# Side-chain replacements in a minibinder for the RayT transposase

The site on RayT, a REP element-mobilizing transposase from Prosthecobacter, posed a mixed chemical problem. It combined a strand edge, whose backbone offered hydrogen bonds, with aromatic and aliphatic side chains on neighbouring strands and helices. A 67-residue minibinder had to accommodate both.

Target sequence: MPQSLARVVIHTVFSTQGREPVFQNTAFRDELHAYLGGCAKTLDCLPLQIGGVEDHVHLLTTLSRTITIADFVKEVKRVSTAWIQTRGGLFRKFHWQAGYGCFSVSESKVPAVIQYILGQAEHHRQHTFQEELRSILSAHGQAWDERYVWD

Starting binder: GLSLEDFGEMAKGLSPKEAKQLFKDLIKNGQFAEVAVQVDLGDDPNDEELLSENVDIMFPAVMVALQ

Computed backbone of the complex, before any changes:
């Protein structure tokens, strides 16, 4: 392979099976995000920002030149599932939902995506207020649909 | 296959709802380069609900990355 001077940055998402909100405890959620960062680092996929809310995660990482996106996600899911299940109780049968979404992020946009991930809980709280805002906007006859942007 | 920058150009002038639907349609039809956008639906590649769930989580972040 001819040398490439650009590194690959990816934003990966995946959710809990059935979108169960199993990560409501924020101290555990913080531990999970740190663990996911460690998993990515072990795979030589440098973690730039890990985040998420109660039912899904966001992983902003580099992609190692030695693995595919599919293999990266498969291994992160495998190792994190085992770790989550060691927490006992309802976690003993924890599983991630099948599949994932992933897209590339240009280096110039990495800071903006980091800020988006850091504000993830705030973003989802805004979704819970969407119905009131939509009602106000519809009453003014505007075709602006903010639900779409926040979904 | 398309890049995310290509998608950004295609989405100019579209409402957020229209852009999200375009994004979803491009994924369904395999139009993105695999390194640009990749969505795995597990054992059922035609699972529309799982596709919509992934797009719902991804799309706001994609728009941030395209600003």
């Amino acid at each position: 392979m001819p040398q490439s001077l650009a590194r690959v940055v990816i934003h990966t998402v995946f959710s809990t099976q059935g979108r169960e909100p199993v990560f409501q405890n924020t101290a555990f959620r913080d531990e999970l995000h740190a663990y996911l960062g460690g998993c990515a680092k072990t795979l030589d996929c440098l973690p730039l920002q890990i985040g998420g809310v109660e039912d899904h995660v966001h992983l902003l990482t580099t992609l190692s030149r030695t693995i595919t996106i599919a293999d990266f996600v498969k291994e992160v899911k495998r190792v994190s599932t085992a770790w989550i299940q060691t927490r006992g109780g309802l976690f003993r049968k924890f599983h991630w939902q099948a599949g994932y979404g992933c897209f590339s992020v240009s280096e110039s946009k990495v800071p903006a995506v980091i800020q988006y991930i850091l504000g993830q809980a705030e973003h989802h709280r805004q979704h819970t207020f969407q119905e009131e805002l939509r009602s106000i906007l519809s009453a003014h006859g505007q075709a602006w649909d903010e639900r779409y942007v926040w979904d | 296959g398309l890049s995310l920058e290509d998608f950004g150009e295609m989405a100019k002038g579209l409402s957020p709802k229209e852009a999200k639907q375009l994004f979803k349609d491009l994924i369904k039809n395999g139009q993105f380069a695999e390194v640009a956008v990749q969505v795995d639906l597990g054992d059922d590649p035609n699972d529309e609900e799982l596709l919509s769930e992934n797009v719902d989580i991804m799309f706001p972040a994609v728009m941030v990355a395209l600003q």

Every structure and binding outcome here was computed, and none was measured. Each mutant carried one binder replacement made in the current lead, initially the starting design.

## 1. V64I

Binder V64, in the third helix, rested against target A112, V113 and Y116. Under V64I, interaction with the target was predicted to be favoured, and the mutant became the current lead. Isoleucine kept the same partners, so its extra carbon probably filled this hydrophobic patch more completely.

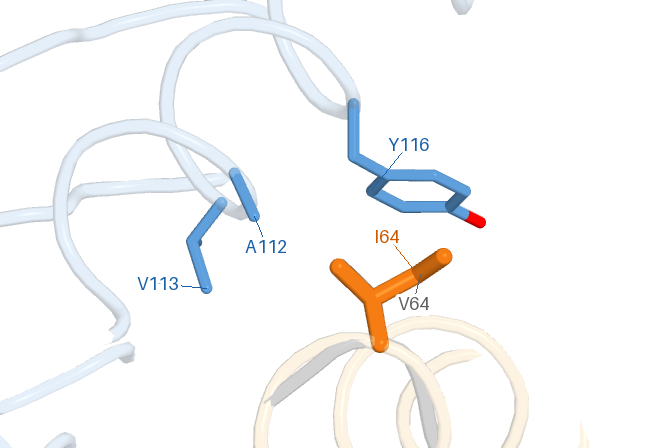
V64I beside target A112, V113 and Y116, with the old side chain gray, the new one orange and target residues blue. Only one of the repeated predictions is pictured each time, with dashes for its possible hydrogen bonds; the discussion ignores those that don't recur across predictions.

## 2. V35S

Binder V35, in the loop before the strand, only grazed target S104. The computed verdict on V35S was strongly detrimental. No reliable binding pose emerged. So faint a contact did not explain the loss, though valine may have supported the loop's shape.

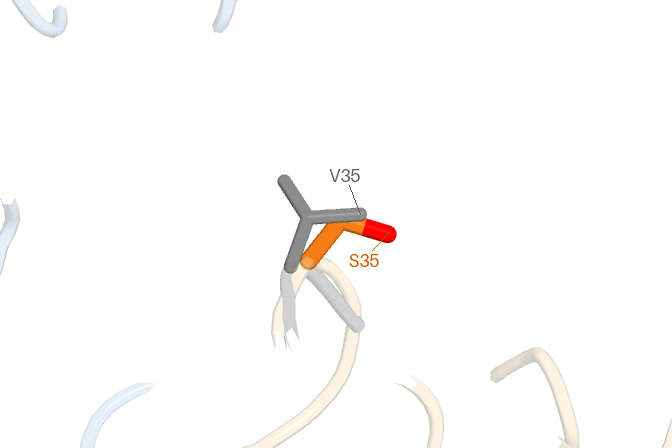
V35S overlaid on the earlier pose, with no target residue near enough to draw.

## 3. D40T

Binder D40, in the strand, lay against target G99 and Y100 and shared a backbone hydrogen bond with Y100. With D40T, the binder was expected to bind about as before, and the lead was unchanged. Threonine kept the Y100 contacts and added a hydrogen bond to that residue's backbone, but lost G99. The negative charge appeared dispensable.

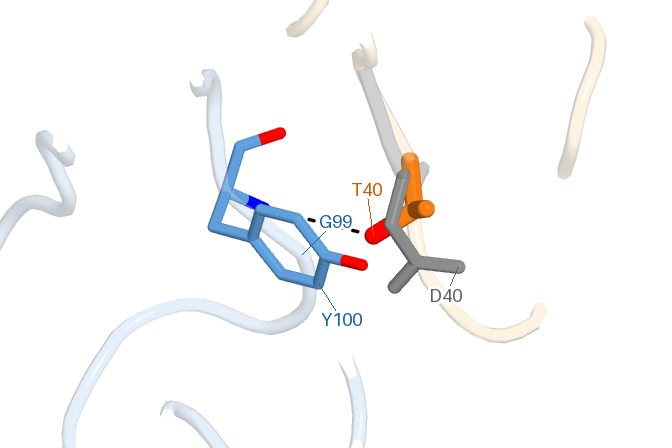
D40T with target G99 and Y100.

## 4. A61L

Binder A61, in the third helix, sat against target F103 and Y116. Predicted affinity for A61L declined from the current lead. Leucine also reached target H11, and binder M58 met target V13, but binder Q38 lost target I69 and binder I57 lost target R19. The added bulk probably nudged the binder out of its close fit.

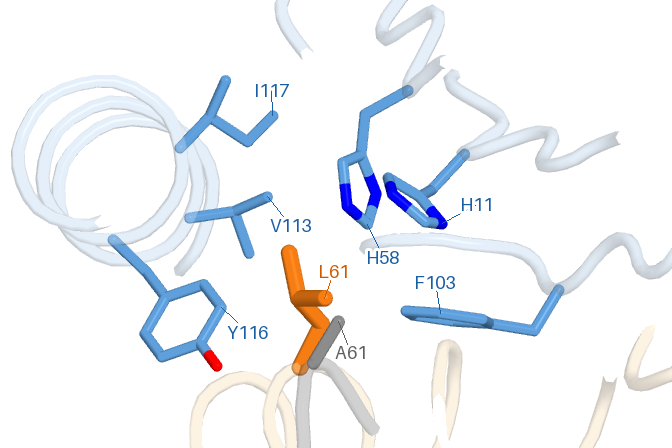
A61L among target H11, H58, F103, V113, Y116 and I117.

## 5. A65Y

Binder A65, in the third helix, lightly brushed target F103, K109 and V113. Under A65Y, modelled interaction was strongly disfavoured. The mutant could not be placed with confidence, suggesting that the gap over alanine was too small for an aromatic ring.

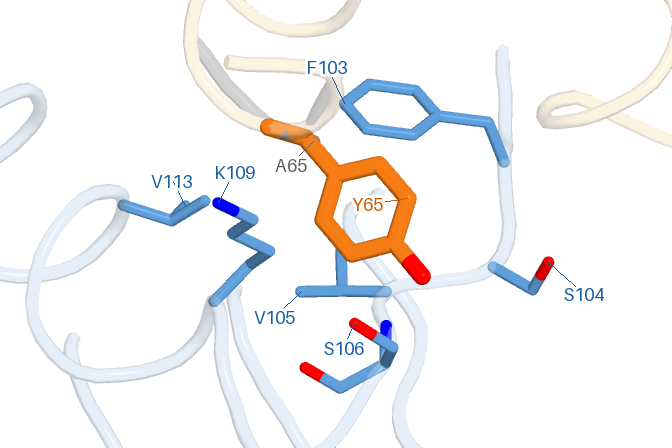
A65Y overlaid on the earlier pose, near target F103, S104, K109 and V113.

## 6. A36S

Binder A36, in the loop before the strand, formed a backbone hydrogen bond with target S104. A36S was computed to be highly detrimental. Its binding pose was uncertain. Serine could have made the same bond, so the contacts offered no explanation; a change in local conformation was one possibility.

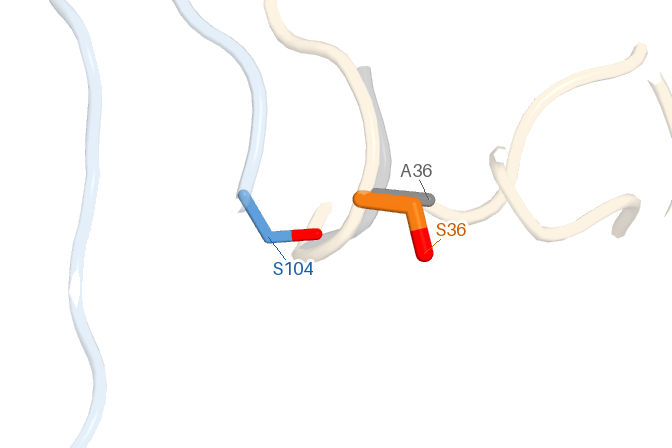
A36S overlaid on the earlier pose beside target S104.

## 7. Q67R

Binder Q67, the terminal residue, hydrogen-bonded through its backbone to target K109. With Q67R, the binder was predicted to bind far less readily. No dependable complex was obtained. A positive charge beside the lysine may have been repulsive.

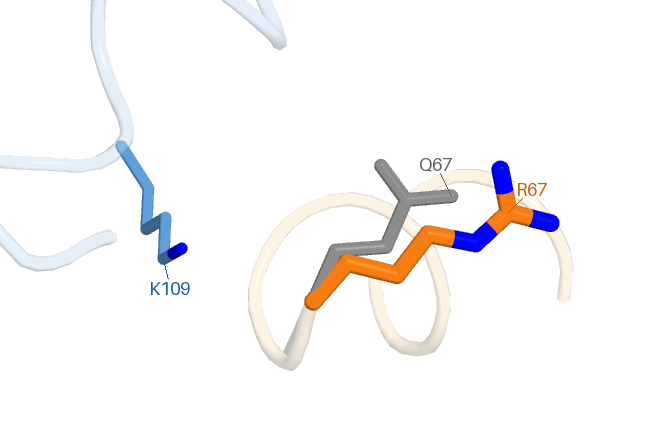
Q67R overlaid on the earlier pose next to target K109.

## 8. L50F

Binder L50, in the third helix, leaned on target Q97. Expected affinity for L50F fell far below the current lead. Phenylalanine touched target Q97 and G99, but the pose shifted, and binder P16 met target L137. The rigid ring probably did not fit against this loop in the original orientation.

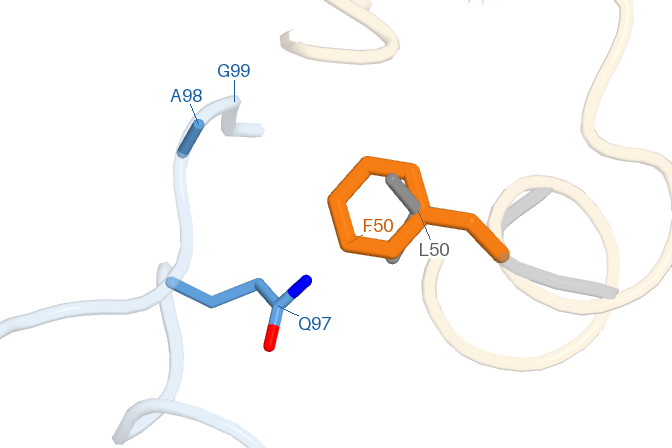
L50F near target Q97, A98 and G99, with the old binder overlaid on the new pose.

## 9. Q38H

Binder Q38, in the strand, had contacted target I69 and Y100, hydrogen-bonded to Y100 and paired its backbone with target C102. Under Q38H, interaction was predicted to be favoured, and this mutant, which retained V64I, became the current lead. Histidine preserved all those contacts, while binder V37 now met target F103. A flat, polar ring may have seated better against the tyrosine while still hydrogen-bonding.

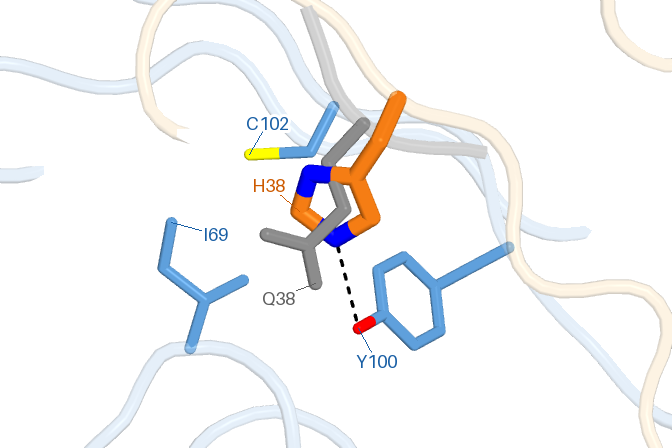
Q38H with target I69, Y100 and C102, the old binder overlaid on the new pose.

## 10. A61P

Binder A61 still lay against target F103 and Y116. The modelled verdict on A61P was severely detrimental. No trustworthy pose was found. Proline lacks the amide hydrogen that a helix needs and, directly after binder P60, probably distorted this contact surface.

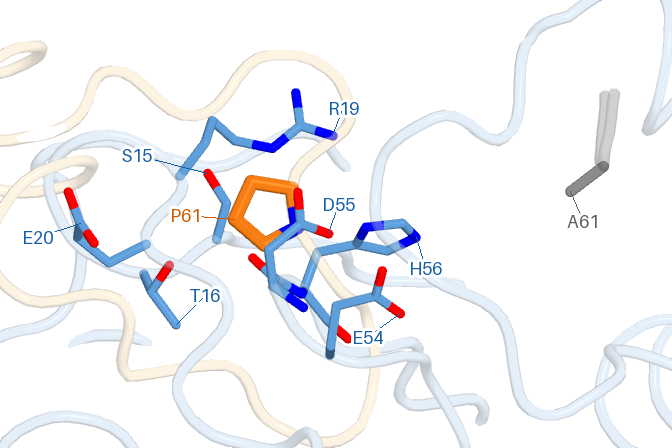
A61P overlaid on the earlier pose, with target S15, R19 and H56 among the residues drawn.

## 11. I57L

Binder I57, in the third helix, nestled against target V13, R19 and H56. With I57L, the binder was expected to bind much less readily. Leucine kept V13 and H56 but lost R19, and binder V37 and H38 parted from target F103 and I69, respectively. Since the two side chains are isomers, branching shape probably mattered, with effects reaching the binder's strand.

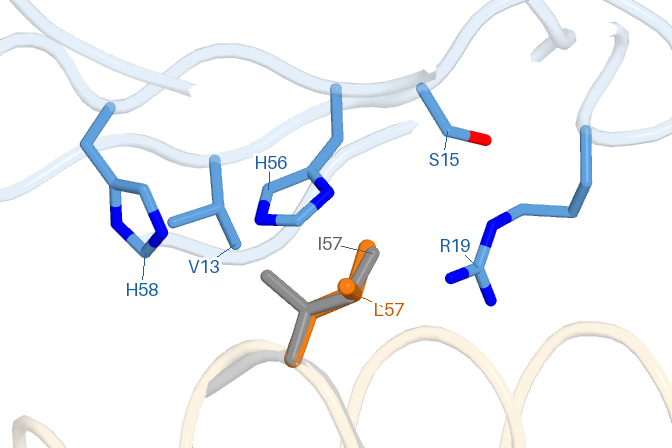
I57L with target V13, S15, R19, H56 and H58.

## 12. A36L

Binder A36 linked its backbone to that of target S104. Computed affinity for A36L declined from the current lead. The hydrogen bond survived, but leucine gained no contact, and binder D40 lost target G99. Small, polar serine had fared worse still, so size alone could not explain the preference for alanine.

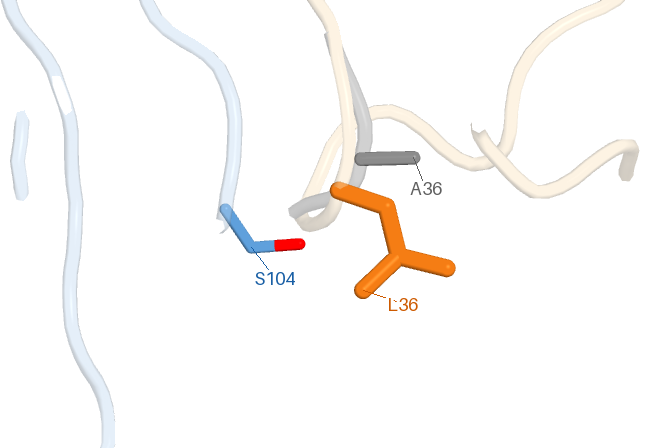
A36L beside target S104.

## 13. D40I

Binder D40 touched target G99 and Y100 and paired with the Y100 backbone. Under D40I, predicted interaction was heavily disfavoured. The model settled on no credible pose. Threonine, also β-branched, had been tolerated, so the likelier problem was lost polarity or extra bulk.

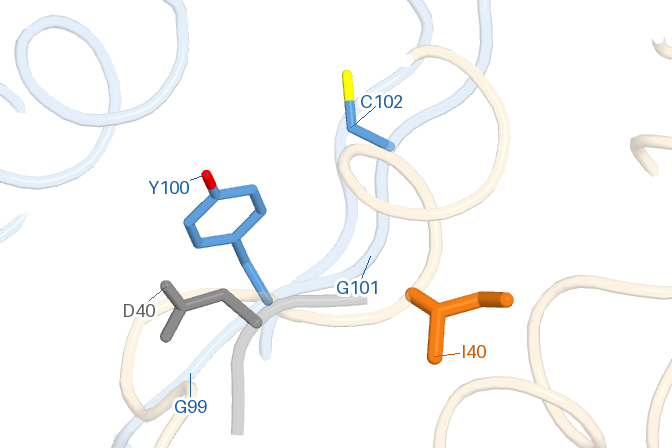
D40I overlaid on the earlier pose along target G99, Y100, G101 and C102.

## 14. V37D

Binder V37, in the strand, rested on target F103. V37D was computed to be very detrimental. Its placement was unreliable. Aspartate is a poor strand former, and burying its charge beside phenylalanine would probably have been costly.

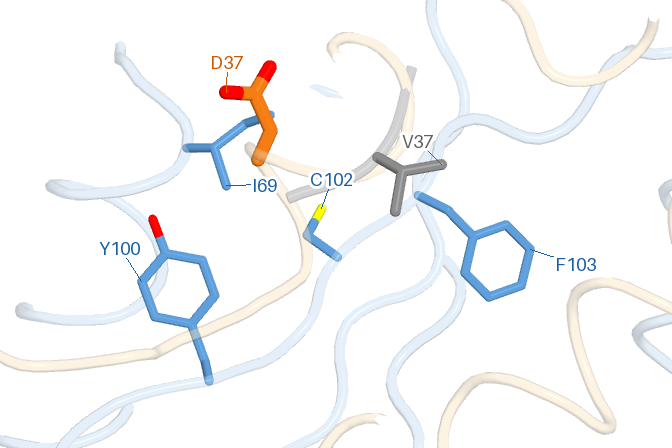
V37D overlaid on the earlier pose near target I69, Y100, C102 and F103.

## 15. V39D

Binder V39, in the strand, made only glancing contact with target Y100 and G101. With V39D, the binder was predicted to bind far less readily. No well-defined complex emerged. Valine may have served mainly to stabilize the strand against the binder's own core, a role ill suited to aspartate.

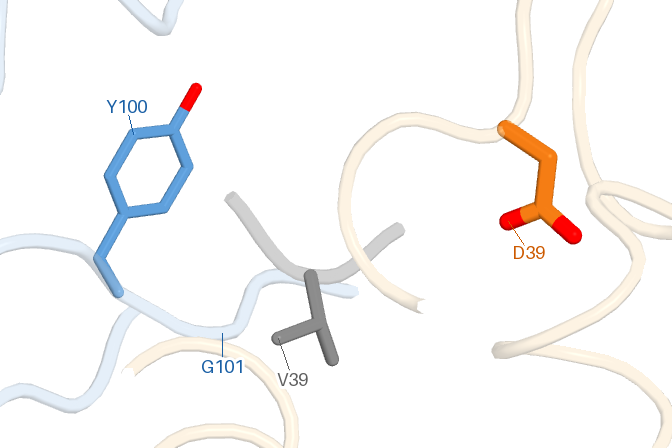
V39D overlaid on the earlier pose beside target Y100 and G101.

## 16. P16I

Binder P16, in the second helix, had no consistent target contact. Modelled affinity for P16I showed no clear departure from the current lead, which was kept. Isoleucine met target W144 and V149 and formed a backbone hydrogen bond with target Y148, while binder M63 also reached W144. These peripheral contacts apparently brought no net benefit.

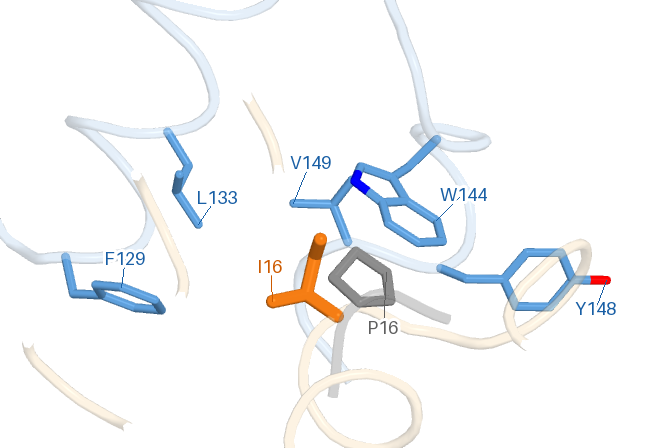
P16I with target F129, L133, W144, Y148 and V149.

## 17. I64H

Binder I64 covered target A112, V113 and Y116. Under I64H, interaction was predicted to be sharply disfavoured. No secure pose was obtained. A polar ring probably matched this hydrophobic patch much less well than valine or isoleucine had.

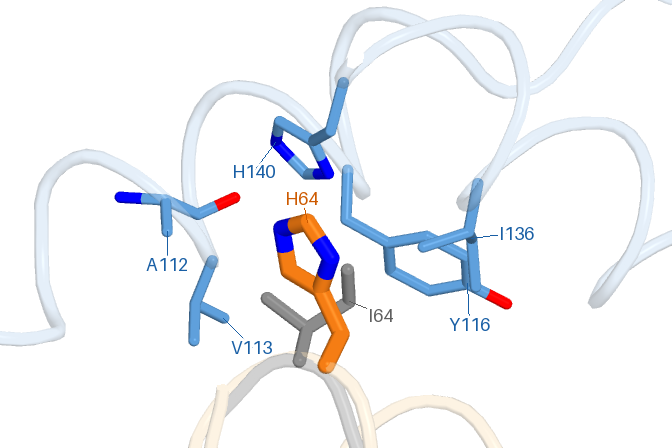
I64H overlaid on the earlier pose near target A112, V113 and Y116.

## The resulting design

The best design carried V64I and Q38H. It was predicted to bind far better than the starting design, with a confidently modelled interface.

Final binder: GLSLEDFGEMAKGLSPKEAKQLFKDLIKNGQFAEVAVHVDLGDDPNDEELLSENVDIMFPAVMIALQ

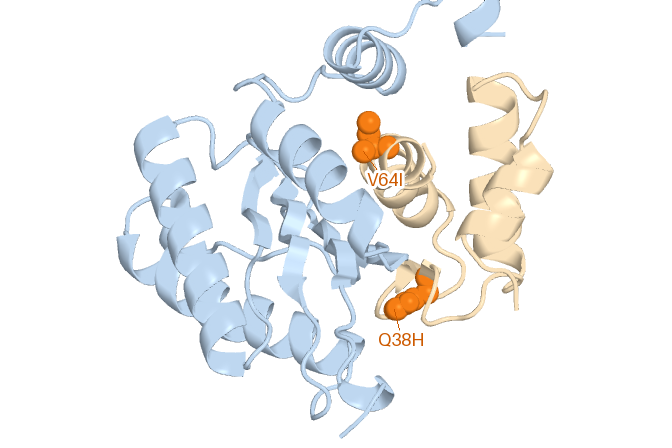
The final complex, with the target pale blue, the binder pale orange and the V64I and Q38H side chains as orange spheres.

## What the target wanted

The predictions favoured a binder strand paired with the target's strand edge, with the backbones of binder A36, H38 and D40 bonded to target S104, C102 and Y100. Binder position 36 did best with alanine, position 38 with histidine, and position 40 with a compact polar side chain. Valine was preferred to polar or charged replacements at binder positions 35, 37 and 39, even where target contact was faint.

The binder's third helix supplied most of the remaining interface. The predictions favoured leucine at position 50 against target Q97, isoleucine at 57 against target V13, R19 and H56, and isoleucine at 64 against target A112, V113 and Y116. Alanine suited binder positions 61 and 65, near target F103. Binder N54, M58, P60 and V62 also made contacts but went untested.

The modelled results argued against added bulk at binder positions 50, 61 and 65, proline at 61, a polar ring at 64 and a positive charge beside target K109. They favoured modest changes that refined existing contacts, whereas reaching new target residues did not by itself improve predicted binding.